# Designing a minibinder against a DUF2218 protein

The target was a DUF2218 domain-containing protein from Rhodospirillales, possibly a single domain of the full protein.

Target sequence: MARVPTTSPARYLGQLCKHFAHKVPATHDAETGRIEFPFGLCELATGKDVLVMCVSAIDPDSLARMEDVIGSHLTRFAFREPVEISWTRGEA

Starting binder, 93 residues: DEYLRFLQRFYKEIAGKGYTASEMIDKVLEGFKKEGKKSKSAKLYAKELKKIKKANEKSIKKKAKKGEKDEEIFDDVMAEAYTRIWLKSGNSQ

The two are predicted to dock like this:
């Protein structure tokens, strides 16, 4: 799980979901999102000034891949205001 | 990450200067075109951003007329451009 401080959580959630929807099943509304990769799942939620991203996968290599893919793409959307992404791994 | 480094550098010269969304996009496009003389990646970025700006010209004007912030309009256009670049590269990175 990552909690990303931002003043624009809904914007980034929508951008990520719309972006990945071109290649994988992805849906969202104003407060939540879901992106289904072949190797894992990303679930997104907004809170006050925070974007919450939860990734899950069957094995540790796929989990690391999920973290890298989601994080790198978010960083590119947040080019005006660099975001700090810290993944807290709960053993699934 | 060549895309992010270019974009952050270009934005430093754009930020806080009162540009409209269209002007900010044009400044980034000029930057990618200049870098494209020496970088195949920047040439692709310029080409795709030009297409996305043209496709969104009416929407940009409509959003500005409605009073949406220029920075937010700019971000939305750049996000779409990045998606197109990503799809063209065949790489999620």
């Amino acid at each position: 799980m990552a909690r990303v401080p931002t003043t624009s959580p809904a914007r980034y959630l929508g951008q990520l979901c719309k972006h990945f929807a071109h290649k994988v099943p992805a849906t969202h509304d104003a407060e939540t999102g879901r992106i289904e990769f072949p190797f894992g799942l990303c679930e997104l939620a907004t809170g006050k000034d925070v974007l919450v991203m939860c990734v899950s996968a069957i094995d540790p290599d796929s989990l690391a891949r999920m973290e890298d893919v989601i994080g790198s793409h978010l960083t590119r959307f947040a080019f005006r205001e660099p975001v700090e992404i810290s993944w807290t791994r709960g053993e699934a | 990450d060549e895309y992010l480094r270019f974009l952050q550098r270009f934005y430093k010269e754009i930020a806080g200067k009162g540009y409209t969304a269209s002007e900010m996009i044009d400044k980034v496009l000029e930057g990618f075109k200049k870098e494209g003389k020496k970088s195949k990646s920047a040439k692709l970025y310029a080409k795709e951003l030009k297409k996305i700006k043209k496709a969104n010209e009416k929407s940009i004007k409509k959003k500005a007329k409605k009073g949406e912030k220029d920075e937010e309009i700019f971000d939305d256009v750049m996000a779409e451009a990045y998606t197109r670049i990503w799809l063209k590269s065949g790489n999620s990175q």

The site comprised the target's helical residues Arg11, Gln15, Lys18, His19, Phe20, His22, Lys23, His73, Thr75, Arg76 and Phe77, and its loop residues Phe79, Arg80 and Pro82. The binder faced it with helices 1 and 4.

Each effect below reflects how a model judged a predicted interface, so structures and outcomes alike were computed, not measured. Every design mutated the incumbent, the best binder so far, and was compared with it.

## Leu87Asn

Leu87, in binder helix 4, rested against the target's His22 and Lys23. With asparagine there, computed binding went down. Asn87 only grazed both residues, suggesting that a polar amide covered this patch poorly.

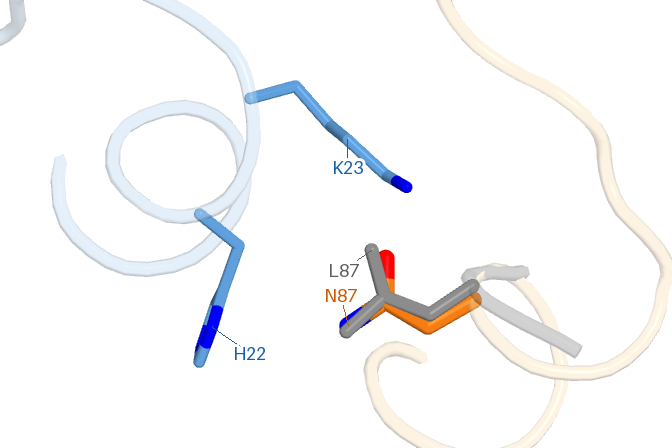
Leu87Asn beside target His22 and Lys23, with the old side chain gray, the new one orange and target residues blue. In every panel, a dashed line is a polar contact in that particular model; the text counts only contacts that most of the models share.

## Leu7Val, Glu71Arg and Glu72Phe

Leu7, in binder helix 1, touched the target's Phe79. In helix 4, Glu71 lay against target Arg80, and Glu72 formed a salt bridge with target Arg11. The design ranked worse. Val7 kept its contact, while Arg71 and Phe72 found no lasting partner. Removing acids near arginines may have hurt, but no mutation was isolated.

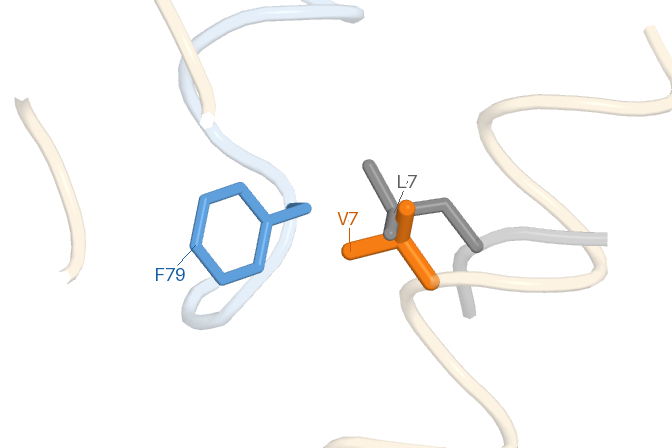
Leu7Val beside target Phe79.

## Glu72Lys, Phe74His and Tyr82Met

In binder helix 4, Glu72 paired with target Arg11, and Phe74 touched target Phe79 and Arg80. Tyr82 lay against the target's His19, His73, Arg76 and Phe77, hydrogen bonding to His73 and Arg76. Computed binding fell sharply. The model could not place the binder reliably, leaving no contacts to explain why.

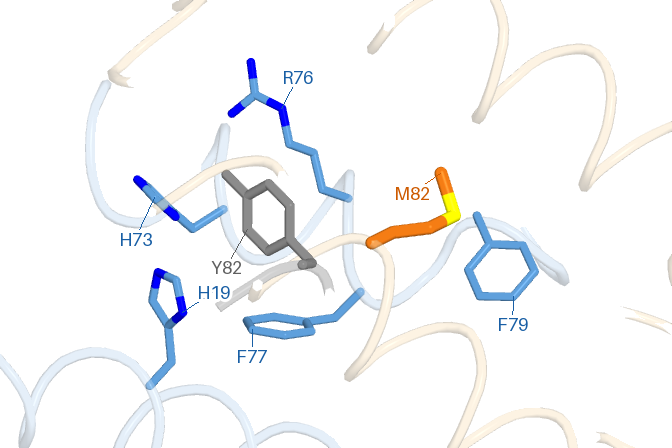
Tyr82Met, overlaid on the earlier design's pose, with target His19, His73, Arg76 and Phe77.

## Tyr82Glu, Thr83Leu and Gly90Glu

The binder's Thr83, next to Tyr82 and its broad contacts, hydrogen bonded to target His19 and touched His22. Gly90, in the binder's tail, had no regular partner. This design underperformed badly in silico. Its placement was uncertain, though stripping neighboring hydrogen-bonding groups was a plausible cause.

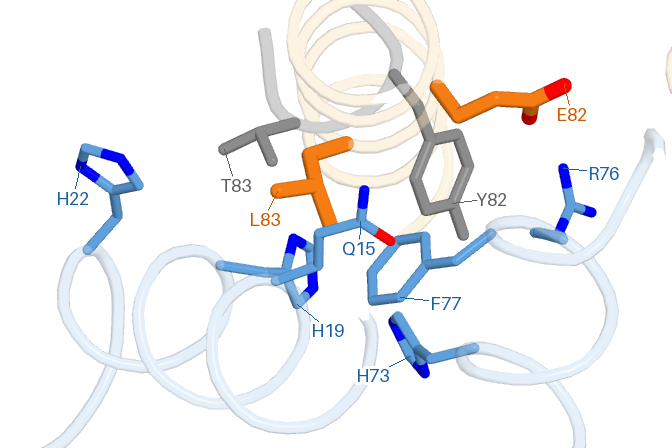
Tyr82Glu and Thr83Leu among target His19, His22, His73, Arg76 and Phe77.

## Leu7Ala, Glu71Lys and Tyr82Glu

These mutations replaced binder residues touching the target's Phe79, Arg80 and the patch around His73, respectively. The design ranked far worse, without a dependable binding mode. Disturbing separate parts of the interface together may have been too much.

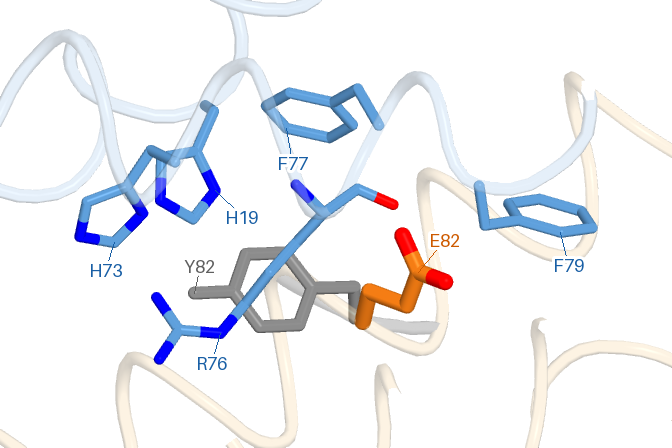
Tyr82Glu, superimposed on the earlier design's pose, with target His19, His73, Arg76 and Phe77.

## Asn91Asp

Asn91, in the binder's tail, only brushed target Lys23. Computed binding stayed about level, and the starting design remained the incumbent. Asp91 was equally peripheral, probably too loosely placed to exploit the lysine's charge.

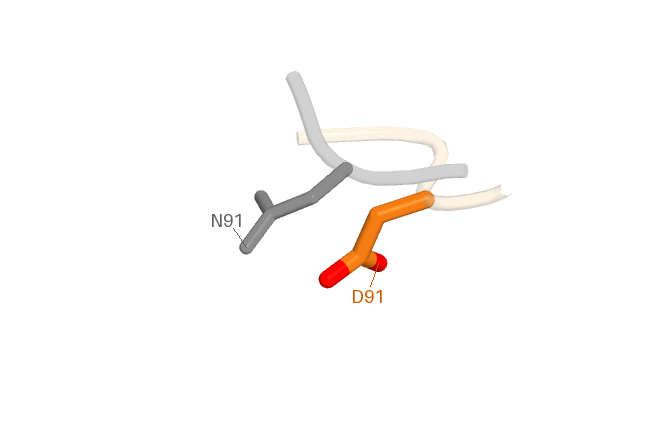
Asn91Asp, with no target residue near enough to draw.

## Gln8Ile and Leu87Thr

Gln8, in binder helix 1, skimmed the target's Phe79 and Pro82, while Leu87 covered its His22 and Lys23. The pair was expected to hurt. Ile8 made little contact, and Thr87 hardly reached its partners. The resemblance to Asn87 pointed to position 87, without clearing Ile8.

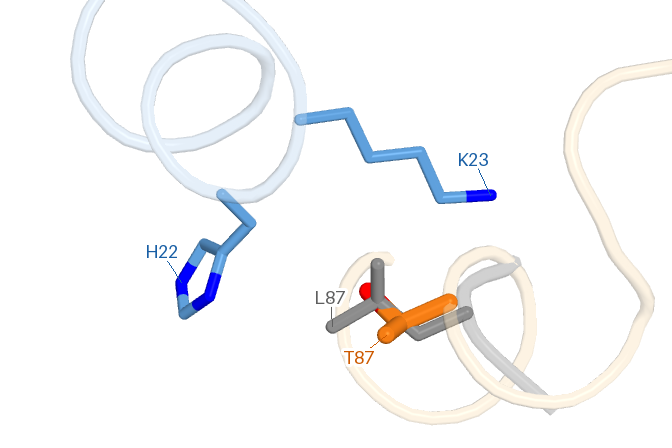
Leu87Thr beside target His22 and Lys23.

## Glu72Lys and Ser92Gln

The binder's Glu72 bridged to target Arg11, and Ser92 in the tail had no stable contact. The ranking hardly moved, so neither mutation was kept. Lys72 lost Arg11, and Gln92 grazed target Lys23. The salt bridge seemed dispensable here, perhaps because binder Asp76 also paired with Arg11.

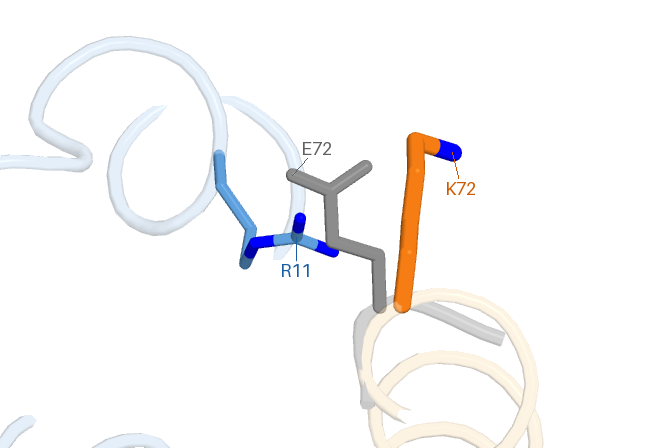
Glu72Lys beside target Arg11.

## Glu71Asp

The binder's Glu71 leaned on target Arg80. Shortening it left computed binding essentially unchanged, and the incumbent stood. Asp71 gained a salt bridge to Arg80, possibly a redundant one, since binder Asp75 already paired with that arginine.

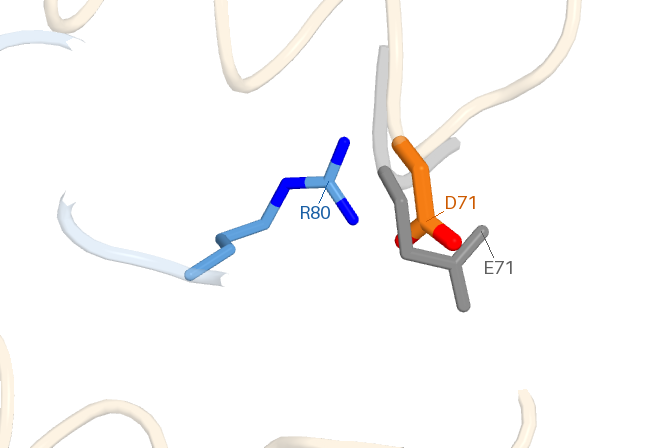
Glu71Asp beside target Arg80.

## Ala79Phe, Tyr82Gln and Leu87Ile

In binder helix 4, Ala79 touched target Gln15 and Phe77, Tyr82 spanned target His19, His73, Arg76 and Phe77, and Leu87 met target His22 and Lys23. Computed binding went up, and all three mutations entered the incumbent.

The binder's new Phe79 reached target His19 as well as Gln15 and Phe77. Gln82 touched target Arg76 and Phe77 and hydrogen bonded to the Arg76 backbone, while Ile87 retained target His22. Binder Asp75 gained bonds to target Arg11 and Gln15. The new ring may have filled space the tyrosine vacated, but the credit belonged to the set.

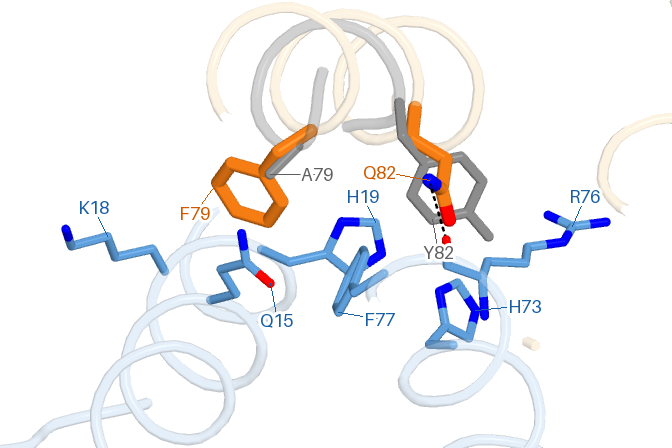
Tyr82Gln and Ala79Phe among target Gln15, Lys18, His19, His73, Arg76 and Phe77.

## Tyr11His

Tyr11, in binder helix 1, lay against the target's Phe79 and Arg80. Histidine underperformed in silico. It kept both contacts, so these did not explain the drop; its smaller, more polar ring perhaps covered them less well.

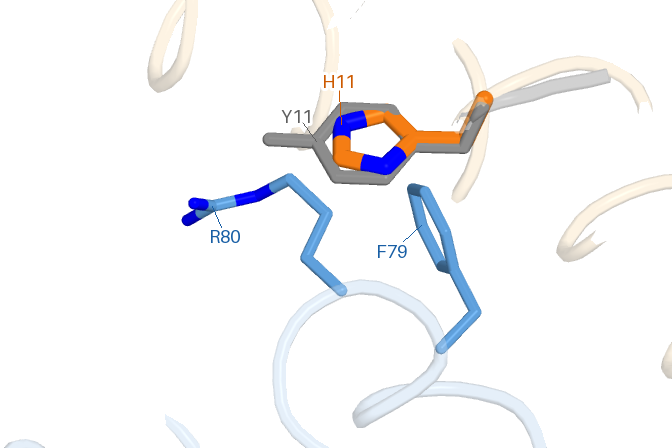
Tyr11His beside target Phe79 and Arg80.

## Glu72Asp

In the incumbent, the binder's Glu72 retained just a backbone-mediated hydrogen bond with target Arg11. Aspartate ranked better and was carried forward. Asp72 formed salt bridges with both target Arg11 and Arg80. The shorter side chain probably held its charge between them, an opportunity the glutamate had missed.

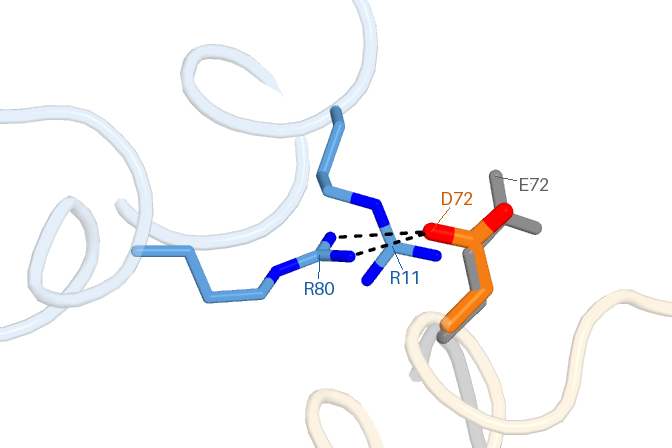
Glu72Asp with target Arg11 and Arg80.

## Gln82Glu

The binder's Gln82 rested on target Arg76 and Phe77. Making it acidic lowered computed binding. Glu82 gained a salt bridge to Arg76, although the binder's tail lost contacts with target Lys23 and Arg65. Shielding a charge from water beside Phe77 may have cost more than the bridge returned.

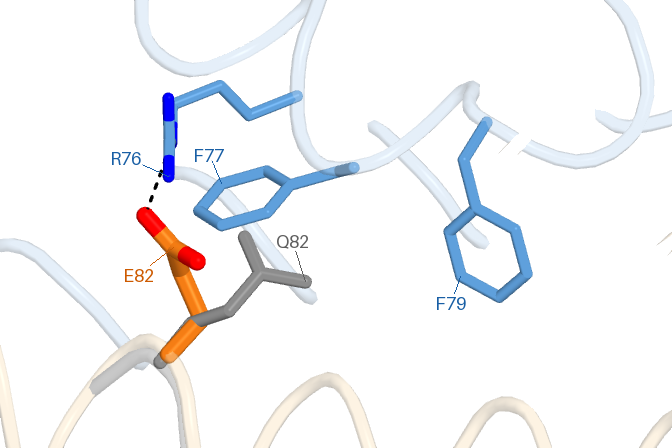
Gln82Glu beside target Arg76, Phe77 and Phe79.

## Glu71Ser and Gln82Tyr

The binder's Glu71 made a backbone-mediated hydrogen bond with target Arg80, and Gln82 touched target Arg76 and Phe77. The design ranked much worse. Yet Ser71 added a hydrogen bond to Arg80, and Tyr82 recovered its original contacts, while binder Asp75 and the tail lost some. One possibility was crowding between Tyr82 and the binder's Phe79, which both bordered target His19 and Phe77.

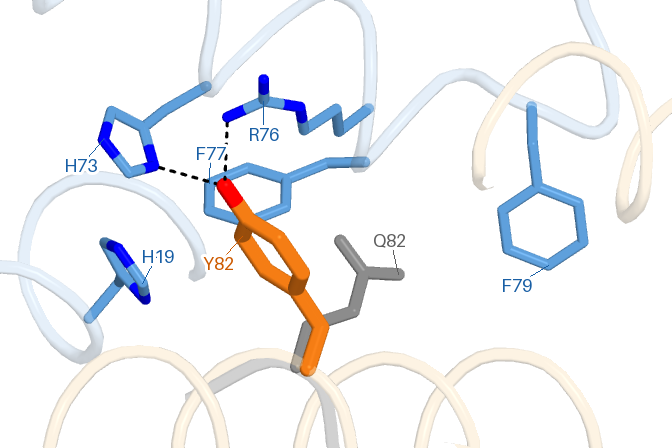
Gln82Tyr among target His19, His73, Arg76 and Phe77.

## Leu7Lys, Ile87Trp and Asn91Ile

The binder's Leu7 touched target Phe79, Ile87 touched target His22, and Asn91 brushed target Lys23. Computed binding dropped steeply, and no trustworthy complex emerged. A charge against the phenylalanine or excess bulk at position 87 could have been responsible.

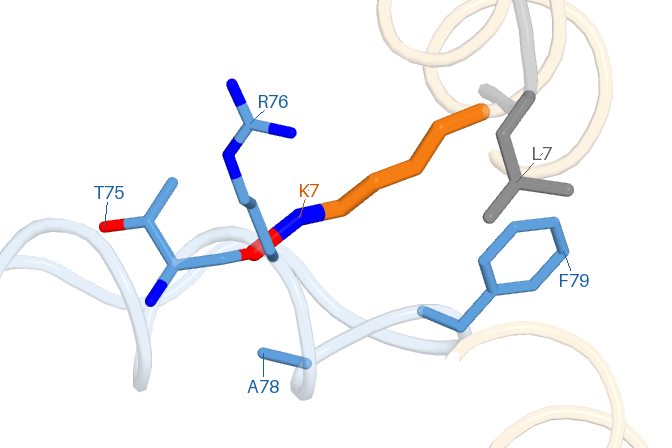
Leu7Lys near target Thr75, Arg76, Ala78 and Phe79.

## Tyr3Ile, Glu71Asp and Asp75Leu

Tyr3, in binder helix 1, lay on target Arg76, and Glu71 bonded to target Arg80. The binder's Asp75 bridged target Arg11 and Arg80 and hydrogen bonded to Gln15. The combination was expected to hurt greatly.

Ile3 nearly lost Arg76, Asp71 gained a salt bridge to Arg80, and Leu75 still touched both arginines but made no polar bonds. Since Glu71Asp had been neutral earlier, suspicion fell on the other mutations, especially the loss of Asp75's network.

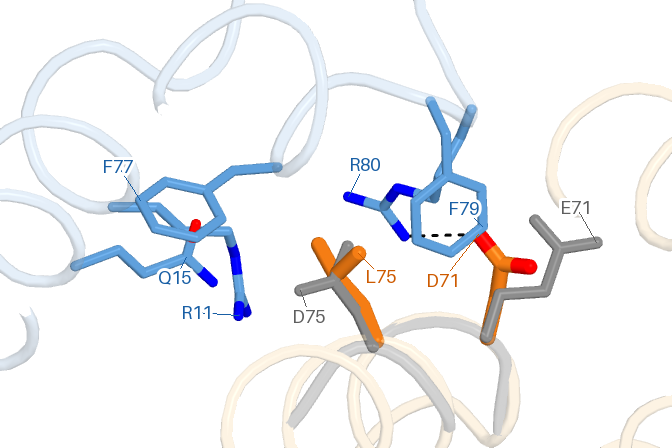
Asp75Leu and Glu71Asp near target Arg11, Gln15, Phe77, Phe79 and Arg80.

## Leu7Ile and Glu71Ser

The binder's Leu7 sat against target Phe79, and Glu71 had its backbone-mediated bond with target Arg80. The pair outperformed the incumbent in silico and was kept. Ile7 preserved the nonpolar contact, and Ser71 added a hydrogen bond to Arg80. Either could have helped. Ser71's presence here also suggested that Tyr82 had caused the earlier drop with Glu71Ser and Gln82Tyr.

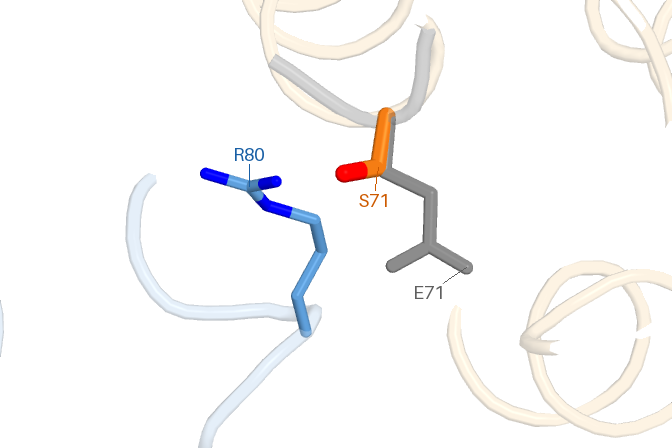
Glu71Ser beside target Arg80.

## The resulting binder

The best design carried Leu7Ile, Glu71Ser, Glu72Asp, Ala79Phe, Tyr82Gln and Leu87Ile. It ranked far better than the start, with a confidently predicted interface.

Final sequence: DEYLRFIQRFYKEIAGKGYTASEMIDKVLEGFKKEGKKSKSAKLYAKELKKIKKANEKSIKKKAKKGEKDSDIFDDVMFEAQTRIWIKSGNSQ

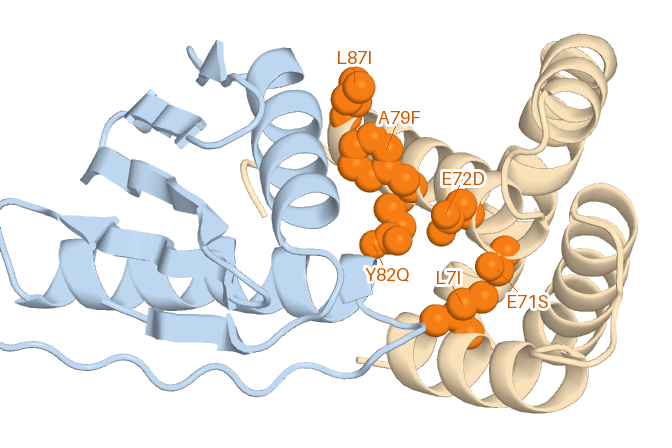
The final complex, with the target pale blue, the binder pale orange and side chains differing from the start as orange spheres.

## What this target wants from a binder

Around the target's Arg11 and Arg80, the predictions favored short acids at binder positions 72 and 75, supported by Asp76, with serine acceptable at 71. Around the target's Phe79, they favored nonpolar or aromatic side chains, notably Ile7 and Tyr11, alongside the unvaried Leu4 and Met78.

Over the target's Gln15, His19 and Phe77, the preferred combination was binder Phe79 with neutral Gln82. Binder Thr83 and Trp86 contacted the target's histidine-rich patch, though neither was tested alone, and position 87 seemed to want a medium-sized aliphatic residue against target His22.

The predictions argued against small polar residues at binder position 87, histidine at 11, glutamate at 82, and probably against removing Asp75 or pairing Tyr82 with binder Phe79. An added salt bridge did not by itself guarantee better computed binding.